# Reading a nanobody interface with an SCP2 domain

The target is an SCP2 domain-containing protein from a Gammaproteobacteria bacterium, and the starting binder is a nanobody. All structures and outcomes here are computed, not measured.

Target: MTRDECREELRKNFFAAAATEYDVFIGLTVQDQQLCCHVSGEGIDFVTNPPDVNFSFKSWEAVWGLLLGDMDPIAAFMAGQFRSDGYLTLLFLVLAIFRSPNRPQIPD

Starting nanobody: QVQLVEYGGGSVQAGGYLRLSCVASGSISSIIYRGWYRQAPGKERELVASIIIFGRTFYADSVKGRFTISRDNAKNTVYLQMNSLKPEDTAVYYCAAFIASGGLQEYWGQGTQVTVSS

Predicted starting complex, target first:
């Protein structure tokens, strides 16, 4: 999976309902490649701005597995499958704004 | 602080079912992740199922299709429905809650024994 393939998967599966009160730049980094997502109530844009928080992953498959797949976020973090340079609470925003393509989310 | 109490453990025959519940009390508004972990004798504690604040659920491969996590936010309770139980499911089951406040703060229940006889 390439960065561009992962970007299009994220764009396709974006749901703005959980992001209405946010305006944030989220970085997703694999080695020397990055996606910077500008997330707001207006939607998601992929930009070159410096992120407010960055999550570092081993591969773009790992980005997909965490955000769109079935990887447990706490188990993945404790196993060292990604790193965060900021508050981990922003991960849960990221997990809320994407829906898995394989099953629907149940609103609370 | 958060207190977690598990209910519903016990002994059943293989193929049977149990429903565990975990009631949270205290400063519960900051909980972002609730889950069930289990530990069999001589093994490490492993994830069974979890649910995040926005309702997305996660399962270990060994329990997919047999176990279901759900919640009742009005009762501050998380449930684990365990169907088609196998002797391999025998373990102490722990309820967990995580708060993200500068870092991860983890809270655990005391555990409830589940024993599945062949």
């Amino acid at each position: 999976m390439t960065r561009d393939e992962c970007r299009e998967e994220l764009r396709k599966n974006f749901f703005a309902a959980a992001a209405t009160e946010y305006d944030v730049f989220i970085g997703l980094t694999v080695q020397d490649q990055q996606l910077c997502c500008h997330v707001s109530g207006e939607g998601i844009d992929f930009v070159t701005n410096p992120p407010d928080v960055n999550f570092s992953f081993k591969s773009w498959e790992a980005v997909w597995g965490l955000l769109l797949g079935d990887m447990d976020p706490i188990a993945a973090f404790m196993a060292g499958q990604f790193r965060s340079d900021g508050y981990l609470t922003l991960l849960f925003l990221v997990l809320a704004i994407f829906r898995s393509p394989n099953r629907p989310q149940i609103p609370d | 602080q958060v207190q977690l109490v598990e209910y519903g453990g016990g002994s059943v025959q293989a193929g049977g079912y149990l429903r565990l519940s975990c009631v949270a009390s205290g400063s519960i508004s900051s909980i972002i992740y609730r889950g069930w972990y289990r530990q069999a004798p001589g093994k490490e504690r492993e994830l069974v199922a979890s649910i995040i604040i926005f309702g997305r659920t996660f399962y270990a491969d060994s329990v997919k299709g047999r176990f279901t996590i759900s919640r009742d936010n009005a009762k501050n309770t998380v449930y684990l429905q365990m169907n088609s139980l196998k002797p391999e499911d025998t373990a102490v089951y722990y309820c967990a809650a995580f708060i993200a406040s500068g870092g991860l703060q983890e809270y655990w229940g005391q555990g409830t024994q589940v024993t599945v006889s062949s």

Numbering runs sequentially along each chain, without an antibody scheme. The nanobody sits across a largely hydrophobic helical surface and a neighbouring loop that carries the target's Asp70 and Asp72. CDR1 and CDR2 meet both regions, CDR3 lies against the helices, and framework Lys64 forms a salt bridge with the target's Asp70.

Each trial makes a substitution in the reference, the best design so far.

## 1. Y33I

The binder's Tyr33, in CDR1, hydrogen-bonds to the target's Asp72 and leans on its Ile74. What happens to predicted affinity with Y33I?

Result: It falls sharply, and no reliable binding pose emerges. Isoleucine lacks both the ring and the hydroxyl, and either loss could matter.

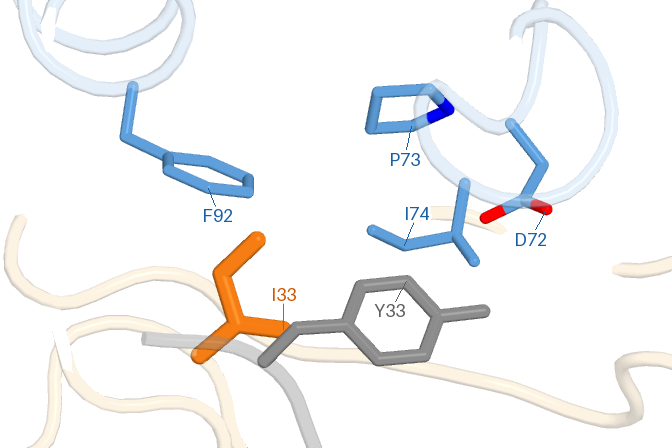
Y33I near target Asp72 and Ile74, with the old side chain gray, the new one orange and target residues blue. Dashes in these pictures mark polar contacts in a single prediction; some don't hold up in repeat predictions, and the text doesn't count them.

## 2. S50Q

The binder's Ser50, in CDR2, also hydrogen-bonds to the target's Asp72. Does S50Q weaken the modelled interaction?

Result: Yes, greatly, leaving the pose uncertain. Glutamine can donate hydrogen bonds too, but is probably too long for this space.

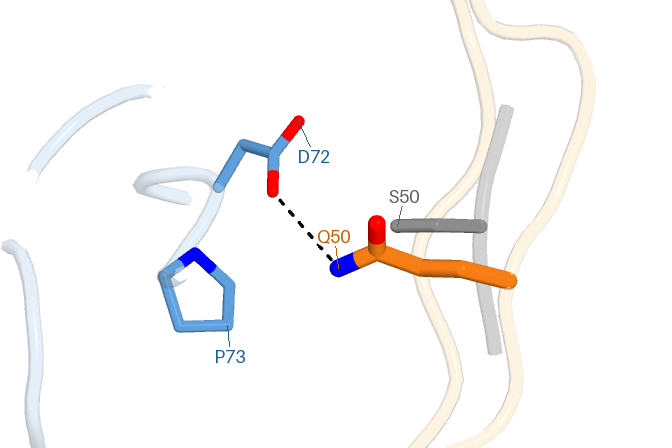
S50Q beside target Asp72 and Pro73.

## 3. F58Y

In CDR2, the binder's Phe58 lies along the target's Asp70, Met71, Asp72 and Pro73. Would you expect F58Y to destabilise the complex?

Result: No, the complex is predicted to be stabilised, and this becomes the reference. Tyrosine touches the same residues, while the binder's Arg56 loses its hydrogen bond to the target's Leu67. The hydroxyl may suit this polar loop, though the contacts do not explain the gain.

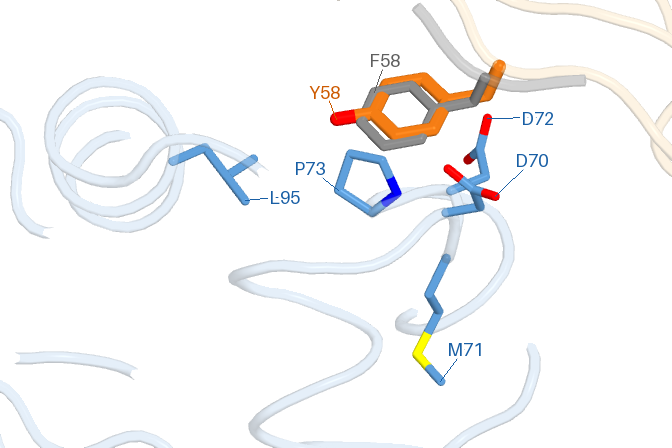
F58Y along target Asp70 to Pro73.

## 4. G102P

The binder's Gly102, in CDR3, only grazes the target's Tyr87. How does predicted affinity respond to G102P?

Result: It holds about steady, and the reference stays. Proline also just brushes Tyr87, and contacts lapse from the binder's Tyr37 and Thr57 to the target's Met78 and Arg103, respectively. This peripheral position seems to tolerate a stiffer backbone.

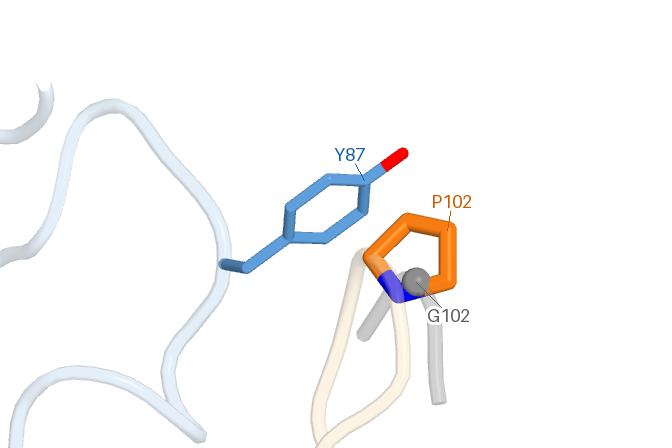
G102P near target Tyr87.

## 5. R56M

In this reference, the binder's Arg56, in CDR2, sits near the target's like-charged Arg103. Does R56M weaken the computed interaction?

Result: Yes, severely, and the binder has no dependable placement. Any relief from repulsion is apparently outweighed by losing arginine's polar tip.

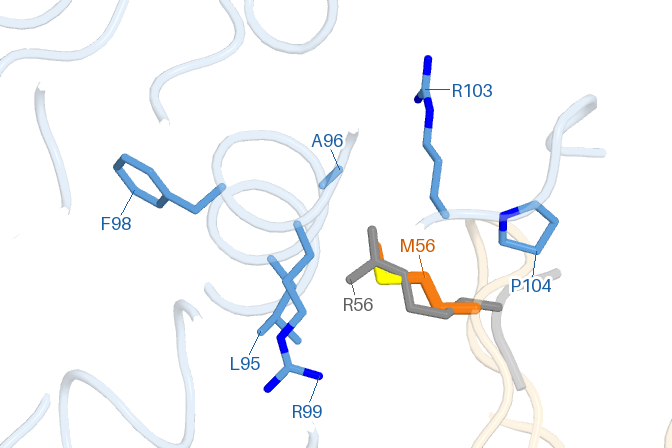
R56M near target Leu95 and Arg103.

## 6. I32V

The binder's Ile32, in CDR1, rests against the target's Phe92. Would you expect I32V to destabilise the complex?

Result: No, the model indicates stabilisation, and I32V joins F58Y in the reference. Valine still meets Phe92, the binder's Tyr33 reaches the target's Pro73, and its Arg56 regains the bond to Leu67. A smaller side chain may let these neighbours settle better.

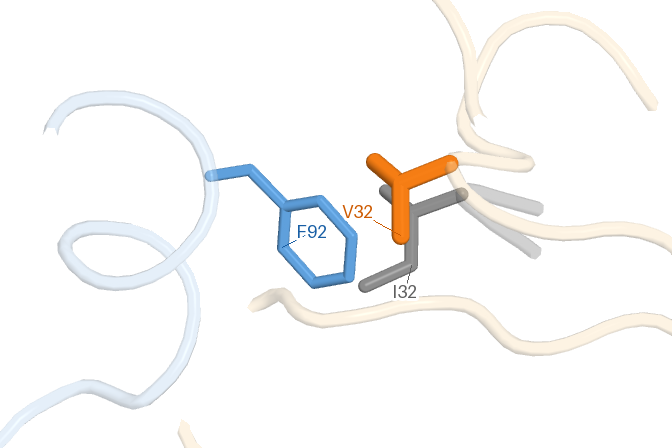
I32V against target Phe92.

## 7. Y58F

The binder's Tyr58 spans the target's Asp70 to Pro73. What happens to predicted affinity when Y58F restores phenylalanine?

Result: It falls, so tyrosine stays. The ring no longer touches Asp70, and the binder's Leu47 loses the target's Ala75. Together with trial 3, this suggests that the hydroxyl helps.

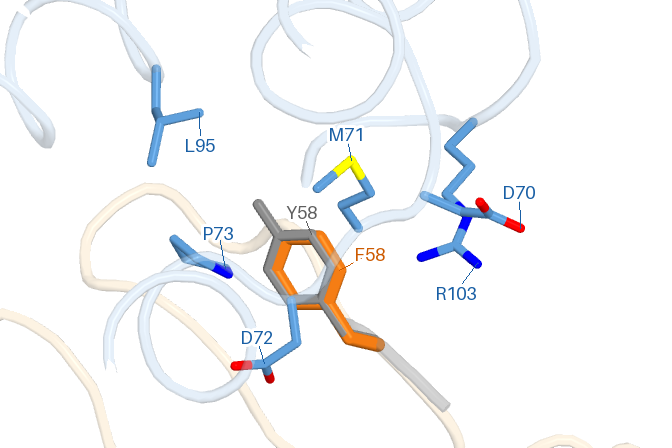
Y58F along target Asp70 to Pro73.

## 8. F98V

The binder's Phe98, in CDR3, contacts the target's Ile74 and Met78. Does F98V weaken the modelled interaction?

Result: Yes, it does. Valine reaches only Ile74, and the binder's Tyr33 loses the target's Pro73. The broad ring probably fills this space better.

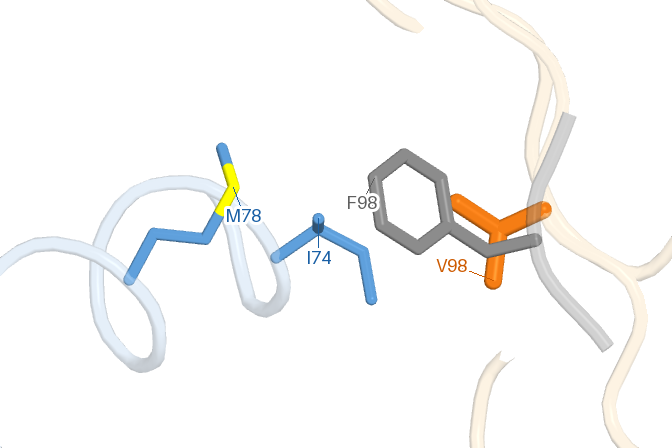
F98V beside target Ile74 and Met78.

## 9. R56M

With I32V in place, the binder's Arg56 hydrogen-bonds to the target's backbone at Leu67 and Gly69, still near Arg103. Would you expect R56M to destabilise this complex?

Result: Yes, strong destabilisation is predicted, again without a trustworthy pose. Methionine's side chain cannot donate hydrogen bonds to backbone carbonyls, a likely part of the cost.

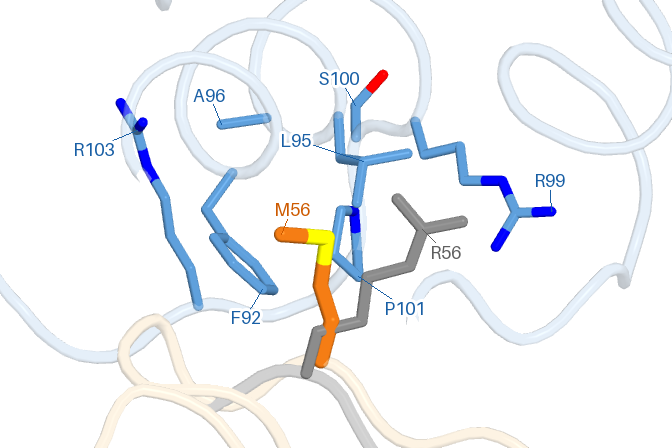
R56M near target Leu95, Arg99 and Arg103.

## 10. F98L

The binder's Phe98 still bridges the target's Ile74 and Met78. Where does predicted affinity go with F98L?

Result: It drops steeply, and the pose is unresolved. Hydrophobicity alone appears insufficient here, although the contacts do not explain why leucine fares worse than valine.

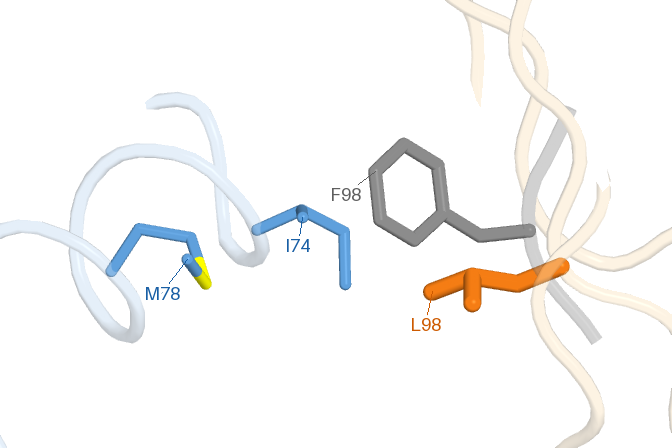
F98L beside target Ile74 and Met78.

## 11. F54D

The binder's Phe54, in CDR2, touches the target's Leu95 and Ala96. Does F54D weaken the computed interaction?

Result: Yes, substantially. Aspartate only skims Ala96, and a new salt bridge from the binder's Arg71 to the target's Asp108 does not compensate. A negative charge against this nonpolar patch is probably costly.

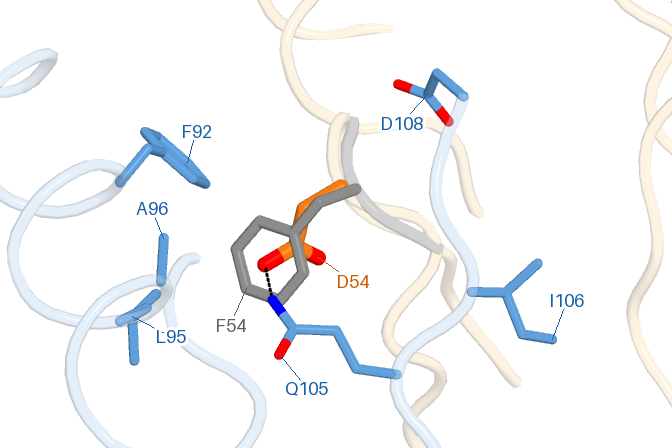
F54D near target Leu95, Ala96 and Asp108.

## 12. L104A

In CDR3, the binder's Leu104 nestles among the target's Ile74, Phe77 and Leu88. Would you expect L104A to destabilise the complex?

Result: Yes, the predicted loss of stability is large. Alanine makes no consistent target contact, presumably leaving this hydrophobic hollow unfilled.

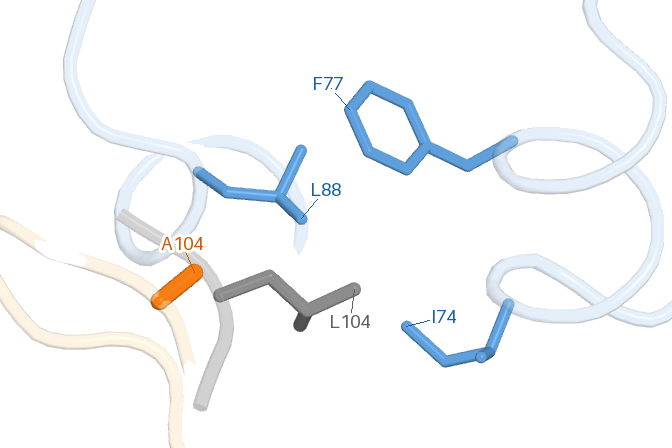
L104A facing target Ile74, Phe77 and Leu88.

## 13. R56Q

The binder's Arg56 bonds to the backbone of the target's Leu67 and Gly69. What does R56Q do to predicted affinity?

Result: It lowers it, though less than methionine does. Glutamine loses those bonds and just grazes the target's Pro104. Polarity may preserve a pose, but arginine's reach or charge seems to offer more.

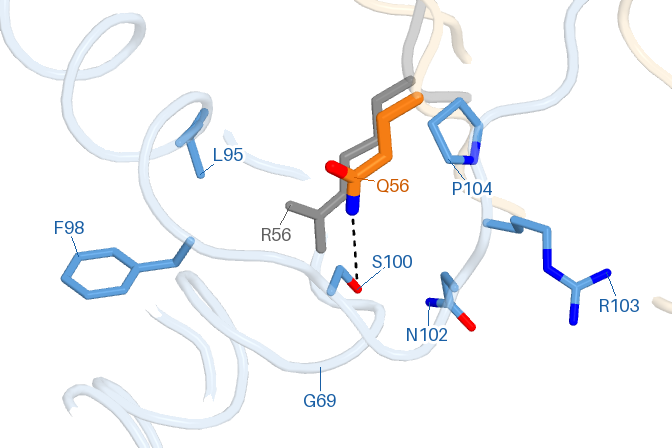
R56Q near target Gly69, Arg103 and Pro104.

## 14. Y58E

The binder's Tyr58 covers the target stretch containing Asp70 and Asp72. Does Y58E weaken the modelled interaction?

Result: Yes, drastically, with no convincing pose. Glutamate removes the ring and is probably repelled by the aspartates.

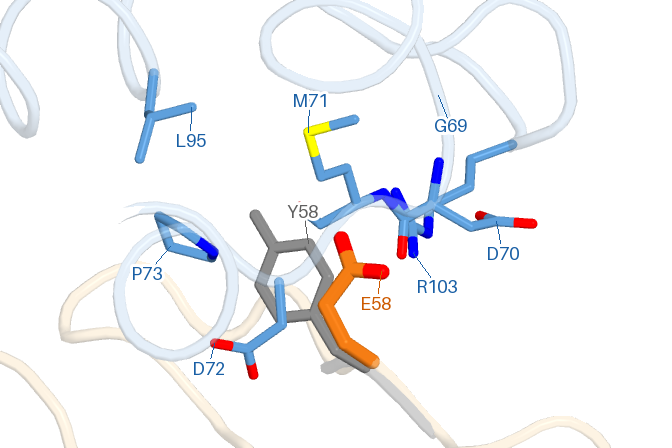
Y58E, laid onto the earlier design's pose, beside target Asp70 to Pro73.

## 15. Y58M

The binder's Tyr58 also touches the target's nonpolar Met71 and Pro73. Would you expect Y58M to destabilise the complex?

Result: Yes, marked destabilisation is predicted. Methionine keeps Asp70 through Asp72 but misses Pro73, and new polar contacts elsewhere do not make up the difference. Aromatic rings pack well against proline, which may be what is missing.

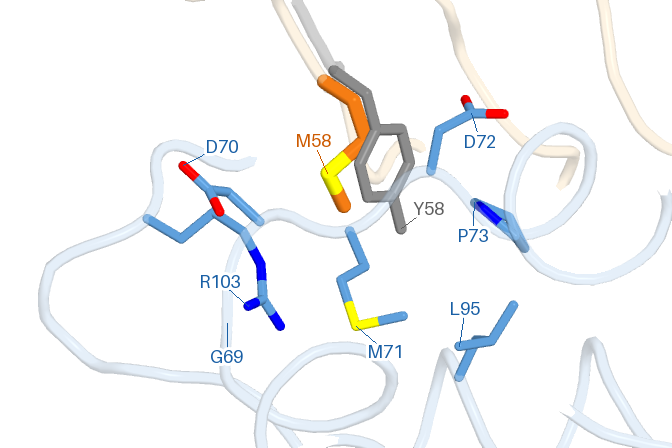
Y58M along target Asp70 to Pro73.

## 16. Y58I

Again the binder's Tyr58 extends from the target's Asp70 to Pro73. What happens to predicted affinity with Y58I?

Result: It falls a long way. Isoleucine meets only Met71 and Asp72, and the binder's Leu104 loses the target's Phe77. A branched chain seems unable to replace the flat ring.

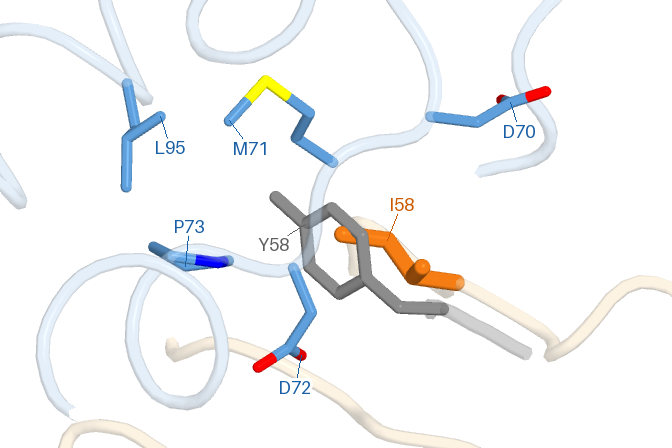
Y58I along target Asp70 to Pro73.

## 17. F54A

The binder's Phe54 lies against the target's Leu95 and Ala96. Does F54A weaken the computed interaction?

Result: No, the predicted interaction tightens, and F54A enters the reference. Alanine keeps only Ala96, and the binder's Tyr37 and Leu47 lose the target's Met78 and Ala75, so added contact is not the explanation. The ring appears dispensable, which points to aspartate's charge as the trouble in trial 11.

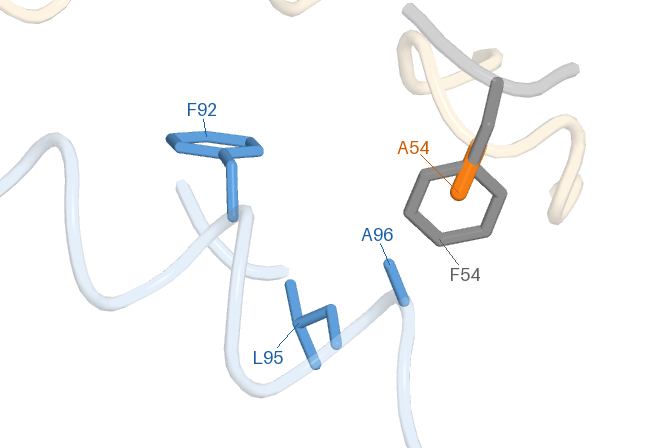
F54A near target Leu95 and Ala96.

## 18. I52F

The binder's Ile52, in CDR2, fits against the target's Phe92 and Leu95. Would you expect I52F to destabilise the complex?

Result: Yes, severe destabilisation is predicted, and no credible pose is found. The larger ring probably crowds this site.

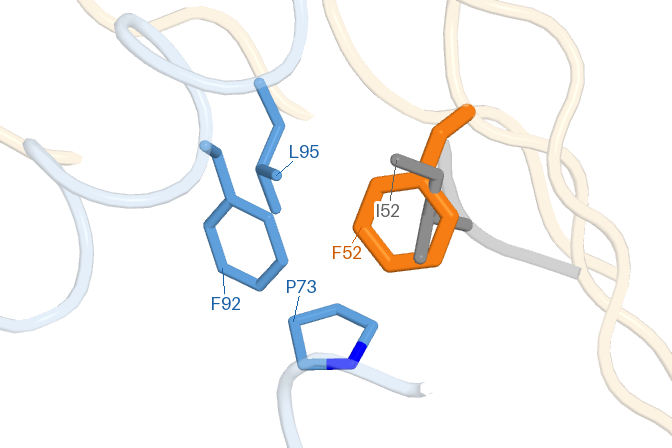
I52F near target Phe92 and Leu95.

## What this target wants

The best design carries I32V/F54A/F58Y. It is predicted to bind far better than the start, with moderate confidence in its interface.

Final nanobody: QVQLVEYGGGSVQAGGYLRLSCVASGSISSIVYRGWYRQAPGKERELVASIIIAGRTYYADSVKGRFTISRDNAKNTVYLQMNSLKPEDTAVYYCAAFIASGGLQEYWGQGTQVTVSS

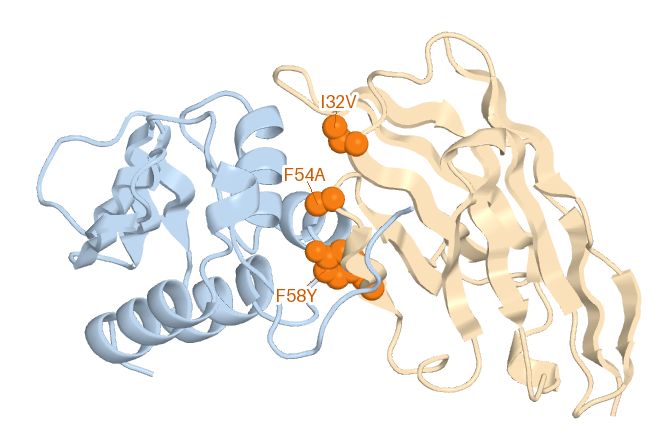
The final complex, with the target pale blue, the binder pale orange and the changed side chains as orange spheres.

At the target's acidic loop, the predictions favor the binder's Tyr33 and small Ser50 as hydrogen-bond partners for Asp72, and an aromatic ring at binder position 58, preferably tyrosine. They also favor keeping the binder's Arg56, which in the final model bonds to the target's backbone at Leu67 and Leu95.

On the helices, they favor hydrophobic side chains of matched size: the binder's Phe98 and Leu104 around the target's Ile74, its Val32 and Ile52 against Phe92, and its Ala54 beside Ala96. Binder position 102 accepts glycine or proline.

They argue against negative charge at binder positions 54 and 58, extra bulk at 50 and 52, shrinking Leu104, and replacing Arg56 or the rings at 33, 58 and 98 with the aliphatic side chains tried here.